Engineer: The target is the outer membrane lipoprotein Blc.

Target sequence: MKIRRKTSLTAMTLLTALLHAGCAGVPDGVQVVAGFELDRYLGTWYEIARFDHSFERGMTNVTANYSMRDDGGVSVVNRGYDVRKDRWDDASGKAYFVGEPDVGQLKVSFFGPFYGGYNIIELDQNRYQYALVAGPDRGYLWILARSPKLDQDVLSALVNKAKNLNFPTDELIYVDHTAPK

Starting minibinder: MMTKEELIEKIIEEVKFLGGAISRYEDDEPIIDDGNYEELRKEVSTWDNERLEKFLEYLKKMR

Backbone model:
Amino acid sequence: MKIRRKTSLTAMTLLTALLHAGCAGVPDGVQVVAGFELDRYLGTWYEIARFDHSFERGMTNVTANYSMRDDGGVSVVNRGYDVRKDRWDDASGKAYFVGEPDVGQLKVSFFGPFYGGYNIIELDQNRYQYALVAGPDRGYLWILARSPKLDQDVLSALVNKAKNLNFPTDELIYVDHTAPK
Amino acid sequence: MMTKEELIEKIIEEVKFLGGAISRYEDDEPIIDDGNYEELRKEVSTWDNERLEKFLEYLKKMR
Repeated sequence: MKIRRKTSLTAMTLLTALLHAGCAGVPDGVQVVAGFELDRYLGTWYEIARFDHSFERGMTNVTANYSMRDDGGVSVVNRGYDVRKDRWDDASGKAYFVGEPDVGQLKVSFFGPFYGGYNIIELDQNRYQYALVAGPDRGYLWILARSPKLDQDVLSALVNKAKNLNFPTDELIYVDHTAPK
Repeated sequence: MMTKEELIEKIIEEVKFLGGAISRYEDDEPIIDDGNYEELRKEVSTWDNERLEKFLEYLKKMR
């Protein structure tokens, strides 16, 4: 008569798997894009939608410009019109890949040596015309496009993806890109 | 006018509120602060008051 016992996995094996599967700076349960090509992502992006944070509160005409640094990182220039102050503001920062350069997971700094997560969770892989970007948690989300207007079917699909990933999409601010006077 | 010690304590409070949205990185991994703020305190303690004040203003804008 053979007695069979199931061998339990050690807590060490489970802990190791959790550490490797848990990417710090990426919201839990959110997948970053693969096959990312940085050279196609460079240039100007219009911010179509955001969650509200003090660093861009009340801003219209918000854009981000990405270019190569000599060190292989990305130069970041964010620009927006502050309606309350009646002026344009910009912020300059730098970004680097967290891991491999073909994975859409980056970290961005506007005050060194401190970084926040920049996670591309949806991307127009064919023409790089739109992107859905999550920050380090579900309180940070952007919809970016190469034009100041995004096709409504595409916009709805991006918002629905974010909603299905449990982002609070009812709180999204949709950015005005008409010319300020 | 805040002292250096007061500025550092306010910086720690803001980083706690932000819950890891702003982190230092080591070997391509963010340093996860689940109560171990001694390394952050060590870093910002080397700064002058002007830099501490600017960082505190920056952190408040991240809210």

Analyst: Nothing here is measured in a lab; every structure and every outcome is a computer prediction.

Engineer: What does R51→Y do in the binder's third helix?

Analyst: It is predicted to be neutral. Arginine and tyrosine both rest against target F111, which suggests that a long aliphatic stem and a ring cover this phenylalanine about equally well. The starting design remains the template, the best design so far, on which each step builds.

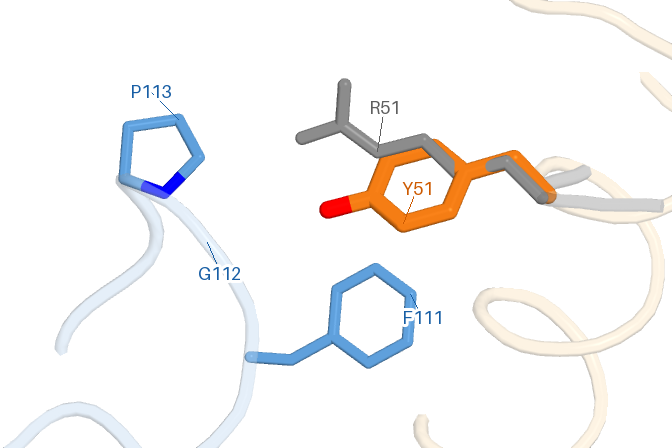
R51→Y beside target F111, G112 and P113, with the old side chain gray, the new one orange and target residues blue. Each close-up shows one of several predicted models, with close polar atoms joined by dashes; the text counts only contacts that most of the models share.

Engineer: And L40→M/K54→E, in the second and third helices?

Analyst: That pair is predicted to bind worse and is dropped. In the template, binder L40 lies against target F114 and binder K54 against target F111. The variant has no reliable placement on the target, so its contacts are unknown and neither swap can be singled out.

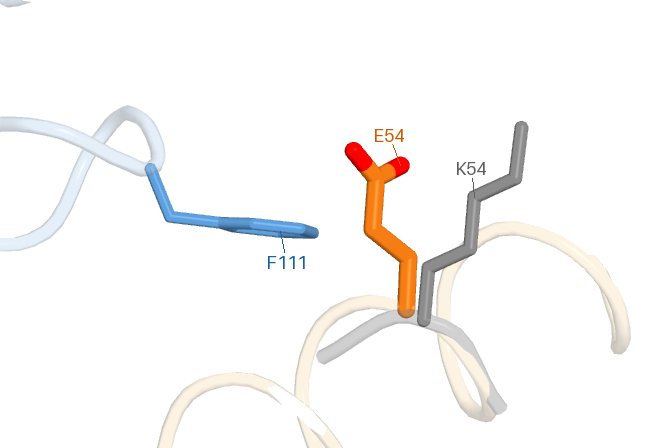
K54→E near target F111, with the variant overlaid on the template's pose.

Engineer: How about E43→S in the second helix?

Analyst: It is predicted to be strongly deleterious, so the template stands. Binder E43 only grazes target P113, yet with serine the binding position becomes uncertain. So slight a contact doesn't explain the loss. Serine favors helices less than glutamate does, so the cost may lie in the binder's own fold.

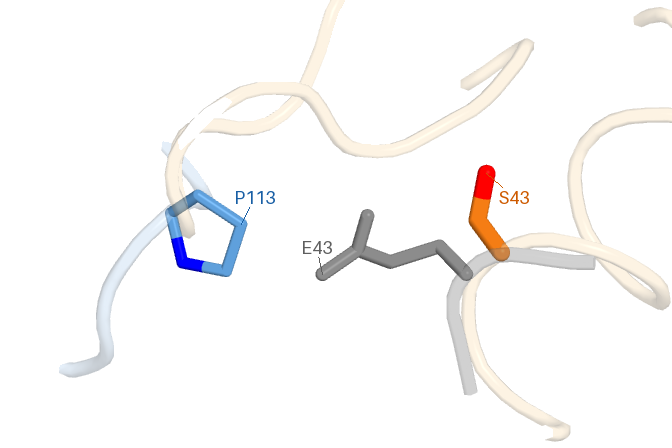
E43→S near target P113, superimposed on the template's pose.

Engineer: What happens with A21→F, in the loop after the first helix?

Analyst: The design is far less likely to bind, by the model, and is set aside. Binder A21 nestles against target P136 and Y140, whereas the phenylalanine variant finds no convincing fit. A ring might seem a natural partner for proline and tyrosine, but there is probably too little room.

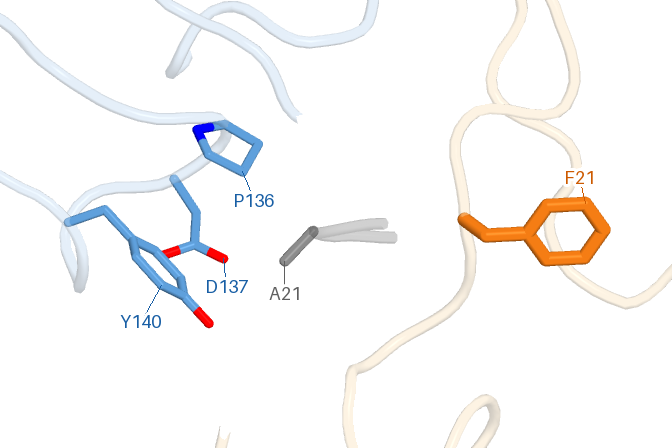
A21→F overlaid on the template's pose, beside target P136, D137 and Y140.

Engineer: Next is F17→I/A21→V/R24→L.

Analyst: This step is predicted to be beneficial and becomes the template. Binder position 17, in the first helix, has no consistent target contact before or after. V21 keeps alanine's contacts with target P136 and Y140, and L24 keeps arginine's with target P113 and F114. Leucine plausibly suits that nonpolar patch better, though no swap is isolated. Elsewhere, binder Y25 gains a backbone hydrogen bond with target P113 and binder E43 settles against that proline, while binder D28 leaves target V98.

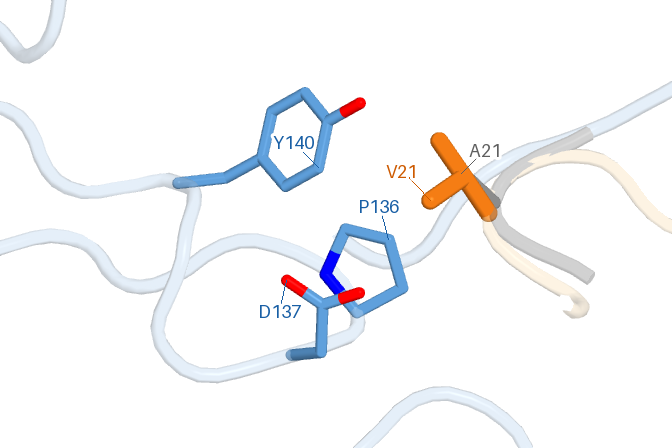
A21→V with target P136, D137 and Y140.

Engineer: What about L24→T/D33→Q, both in that long loop?

Analyst: They are expected to reduce affinity, and neither is kept. Binder L24 covers target P113 and F114, while binder D33 has no regular partner on the target. The variant cannot be placed with confidence. A shorter, more polar threonine may cover the patch poorly, although the other swap could contribute.

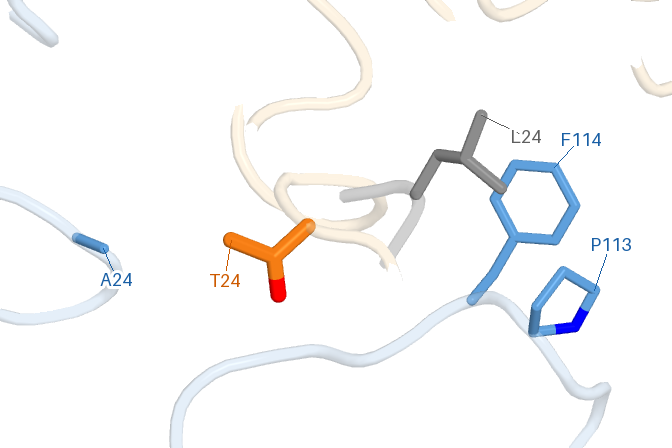
L24→T laid over the template's pose, near target A24, P113 and F114.

Engineer: And I22→L/M62→T, in the loop and third helix?

Analyst: The pair is predicted to be tolerated, without a gain, so the template is unchanged. The binder shifts: where I22 lies against target F114, L22 only brushes target Y115 and G116. T62 loses methionine's contact with target F55 but retains the backbone hydrogen bond to target Y140, a bond that needs no particular binder side chain.

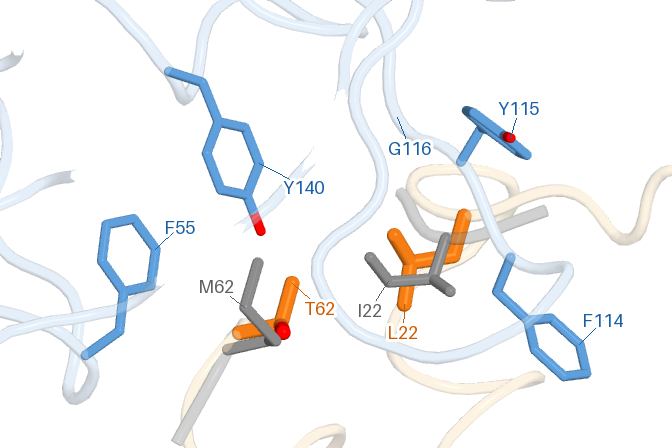
I22→L/M62→T with target F55, F114, Y115, G116 and Y140.

Engineer: How does V21→A/D34→M fare?

Analyst: By the model, it is less likely to bind, and it is discarded. Binder V21 touches target P136 and Y140, and binder D34, further along the loop, makes no lasting contact. The variant's placement is unreliable, so the contacts cannot show whether trimming valine or replacing a charge with a greasy side chain is responsible.

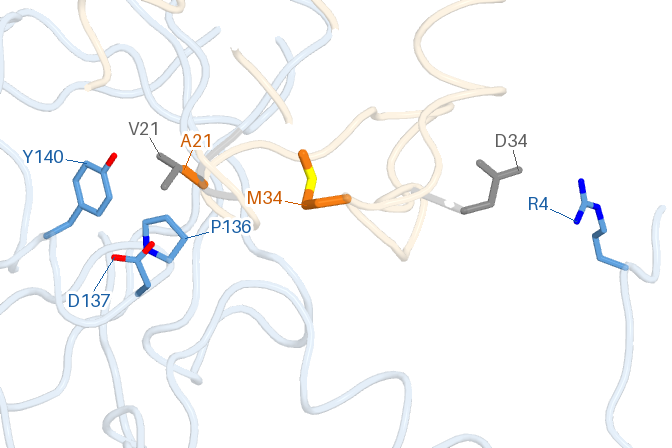
V21→A/D34→M with target R4, P136, D137 and Y140.

Engineer: What do the loop swaps P30→Y/I32→V do?

Analyst: They are predicted to be very damaging, and the template stays. Binder P30 sits against target A24, and binder I32 just reaches target I3. After the swaps, no dependable arrangement emerges. A bulky tyrosine or a shorter valine might disturb how the loop lies, but their effects cannot be separated.

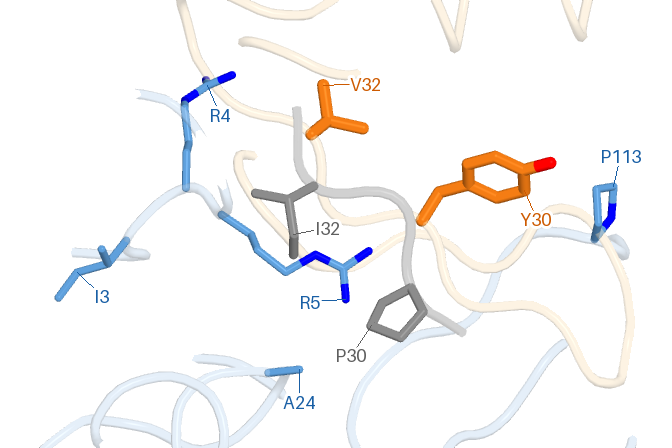
P30→Y/I32→V overlaid on the template's pose, with target I3, R4, R5, A24 and P113.

Engineer: And K54→Y/F55→Y in the third helix?

Analyst: This variant is predicted to bind far worse and goes no further. Both original residues contact target F111, and binder F55 also meets target F114. The variant's position on the target is unresolved. An added hydroxyl may be unwelcome among those nonpolar rings, or the new ring at 54 may crowd them.

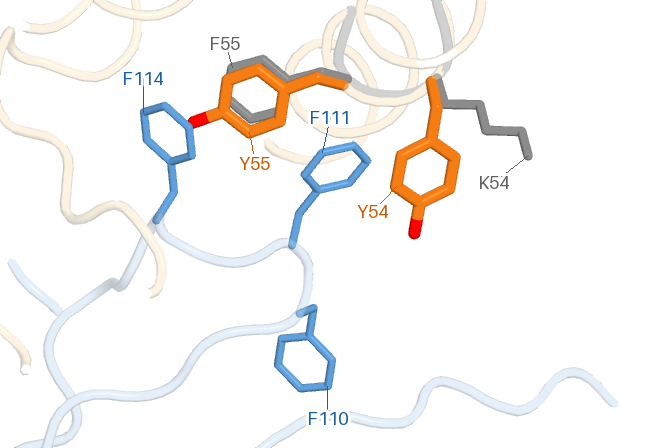
K54→Y/F55→Y superimposed on the template's pose, near target F110, F111 and F114.

Engineer: Back in the loop, what about L24→F/E29→A?

Analyst: Affinity is expected to fall sharply, so both swaps are left behind. Binder L24 fits against target P113 and F114, while binder E29 lightly touches target R5. There is no trustworthy placement for the variant. Phenylalanine may be too large here, and alanine removes a negative charge near a basic stretch of the target; either could matter.

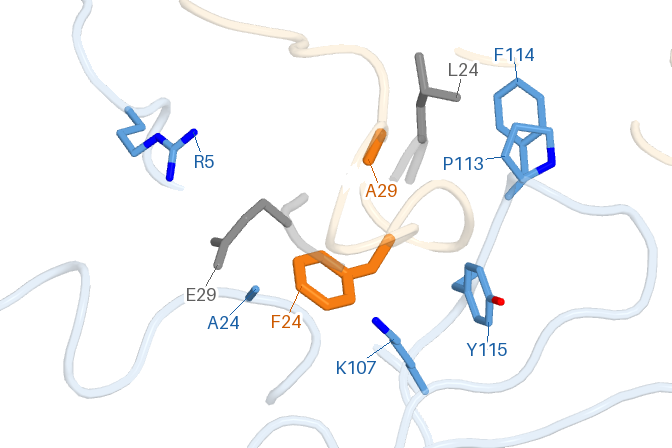
L24→F/E29→A laid over the template's pose, with target R5, A24, K107, P113, F114 and Y115.

Engineer: What does the binder's F55→I do alone?

Analyst: It is predicted to be deleterious, so phenylalanine stays. Isoleucine still reaches target F111 and F114, but binder W47 moves from target F111 to P113, and binder E43 loses its contact with that proline. Hydrophobicity alone seems insufficient: the flat ring may organize the neighboring side chains.

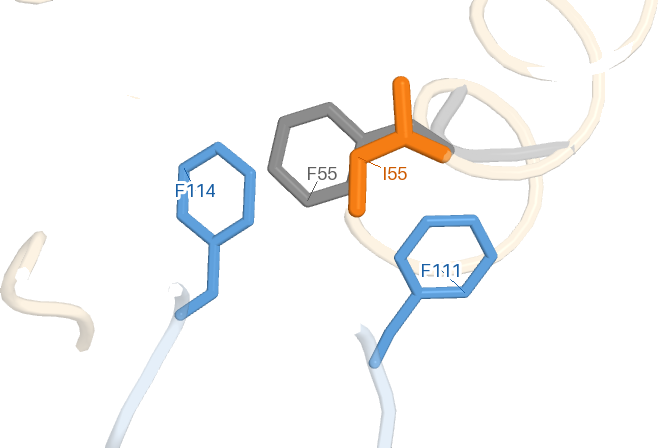
Binder F55→I beside target F111 and F114.

Engineer: Next is K54→E/K61→D, along the same helix.

Analyst: The pair is predicted to be advantageous and joins the template. Binder E54 leans on target F111 as lysine does. D61 preserves the contact and backbone hydrogen bond with target F55 and adds contact with target S54. That addition or the more negative charge may help, but neither swap can take the credit alone.

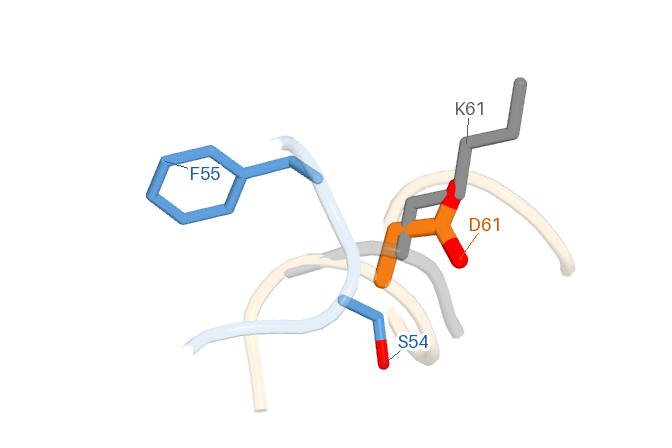
K61→D next to target S54 and F55.

Engineer: What about L40→M by itself on this template?

Analyst: It is expected to enhance affinity and is carried forward. Like leucine, methionine presses against target F114, and now binder V44 does too. The flexible, unbranched chain may let the second helix fit more closely around the ring. L40→M/K54→E is predicted to harm the starting design, yet both are now in the template, so their effects apparently depend on the surrounding sequence.

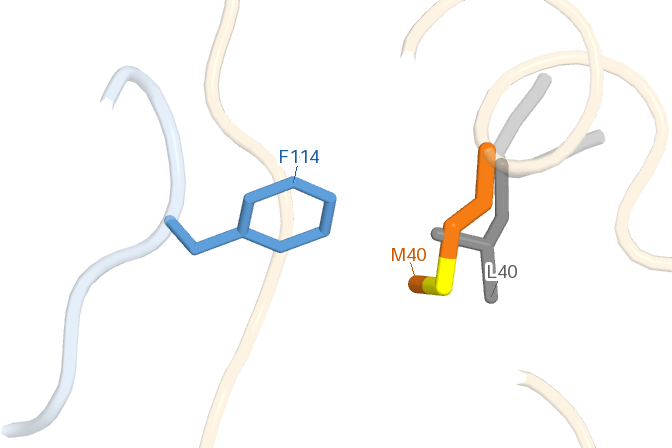
L40→M beside target F114.

Engineer: And V21→A/V44→A/M62→E?

Analyst: That step is predicted to be severely damaging and is not retained. In the template, binder V21 meets target P136 and Y140, and binder V44 meets target F114. Binder M62 lies on target F55, with backbone hydrogen bonds to target H53 and Y140. The variant lacks a credible binding position. Losing nonpolar cover on the two phenylalanines is a plausible cause, though each swap's share is unknown.

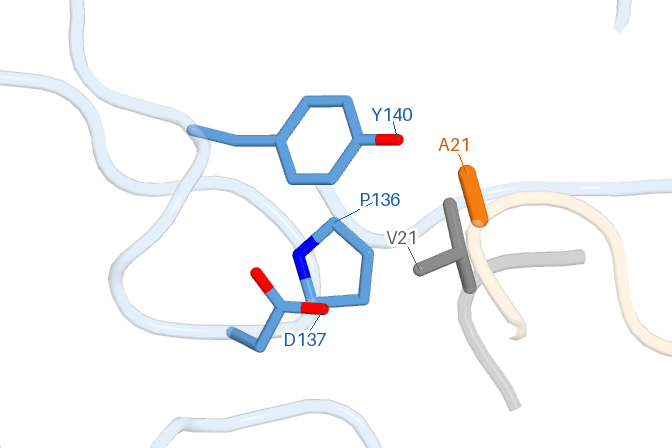
V21→A near target P136, D137 and Y140.

Engineer: How does V21→G/P30→E fare in the loop?

Analyst: It is predicted to bind better and becomes the template. Glycine gives up valine's packing against target P136 and Y140, only skimming target Y115, G116 and P136. Binder P30 has no steady contact by this stage, whereas E30 forms a salt bridge and a backbone hydrogen bond with target R5. Binder E26 also gains a salt bridge to target R4, while binder E29 and I31 meet target K6 and R4, respectively. Glutamate offers a charge and a backbone NH that proline lacks, which may suit this basic segment; glycine's flexibility could also help.

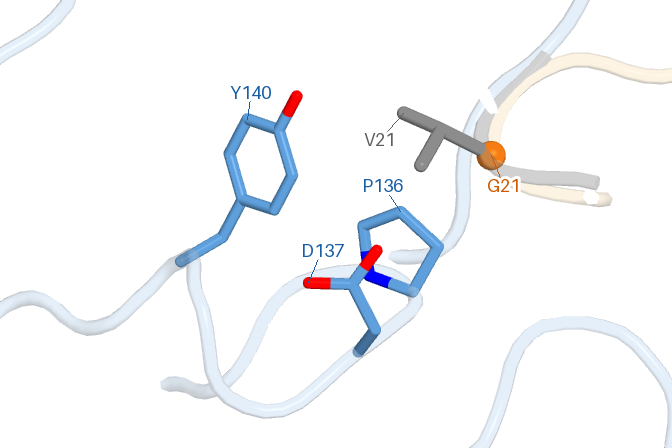
V21→G with target P136, D137 and Y140.

Engineer: What happens with E30→P/D61→K?

Analyst: The design is much less likely to bind, by the model, so the template holds. Binder K61 keeps aspartate's contacts and backbone hydrogen bonds with target S54 and F55. Proline, however, loses both bonds to target R5. Also gone are binder E26's salt bridge to target R4, binder E29's contact with target K6, and binder I32's backbone hydrogen bond with target I3. That points toward position 30, without excluding a charge effect at 61.

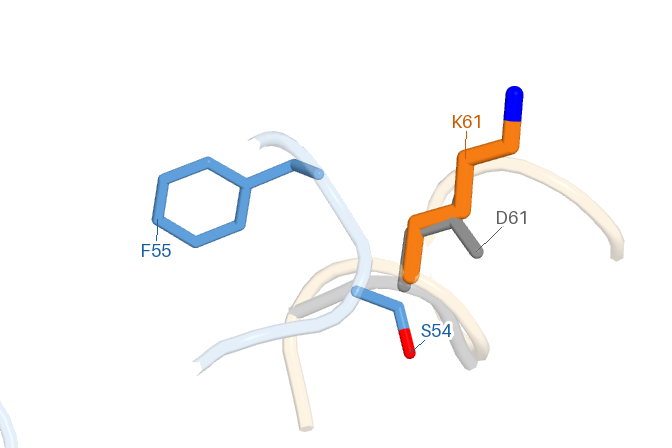
D61→K beside target S54 and F55.

Engineer: Which design is best overall?

Analyst: The template carrying F17→I/A21→G/R24→L/P30→E/L40→M/K54→E/K61→D. It is predicted to bind far better than the start, with a confidently modelled interface.

Final sequence: MMTKEELIEKIIEEVKILGGGISLYEDDEEIIDDGNYEEMRKEVSTWDNERLEEFLEYLKDMR

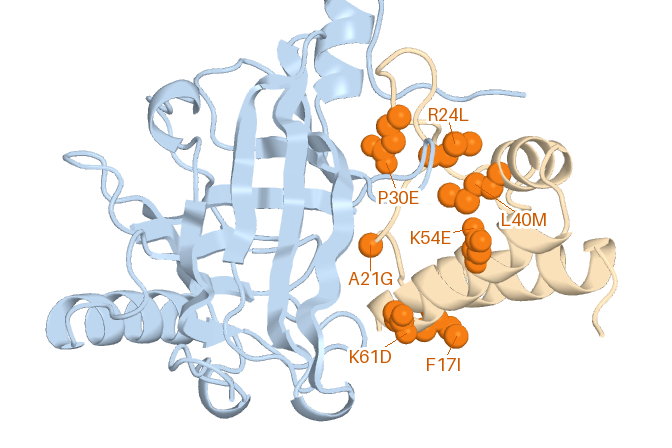
The final complex, with the target pale blue, the binder pale orange and side chains that differ from the start as orange spheres.

Engineer: So what does this target want from a binder?

Analyst: The predictions favor nonpolar cover for the target loop bearing F110, F111, P113 and F114. Binder I22, L24, M40, V44, W47, F55 and Y58 supply it, flanked by E43, R51 and E54. Single swaps support methionine over leucine at 40, glutamate over serine at 43 and phenylalanine over isoleucine at 55, while 51 accepts arginine or tyrosine.

They also favor an acidic binder loop, with E26, D28, E29 and E30 facing target K2, R4, R5, K6 and K107. Backbone hydrogen bonds tie binder S23, Y25, E30 and I32 to target Y115, P113, R5 and I3, respectively, and binder residues 61 to 63 to target H53, S54, F55 and Y140.

On the binder, the predictions argue for keeping position 21 small and avoiding phenylalanine there. Less certainly, because these swaps come in combinations, they discourage threonine or phenylalanine at 24, alanine at 44, paired tyrosines at 54 and 55, and proline or tyrosine at 30.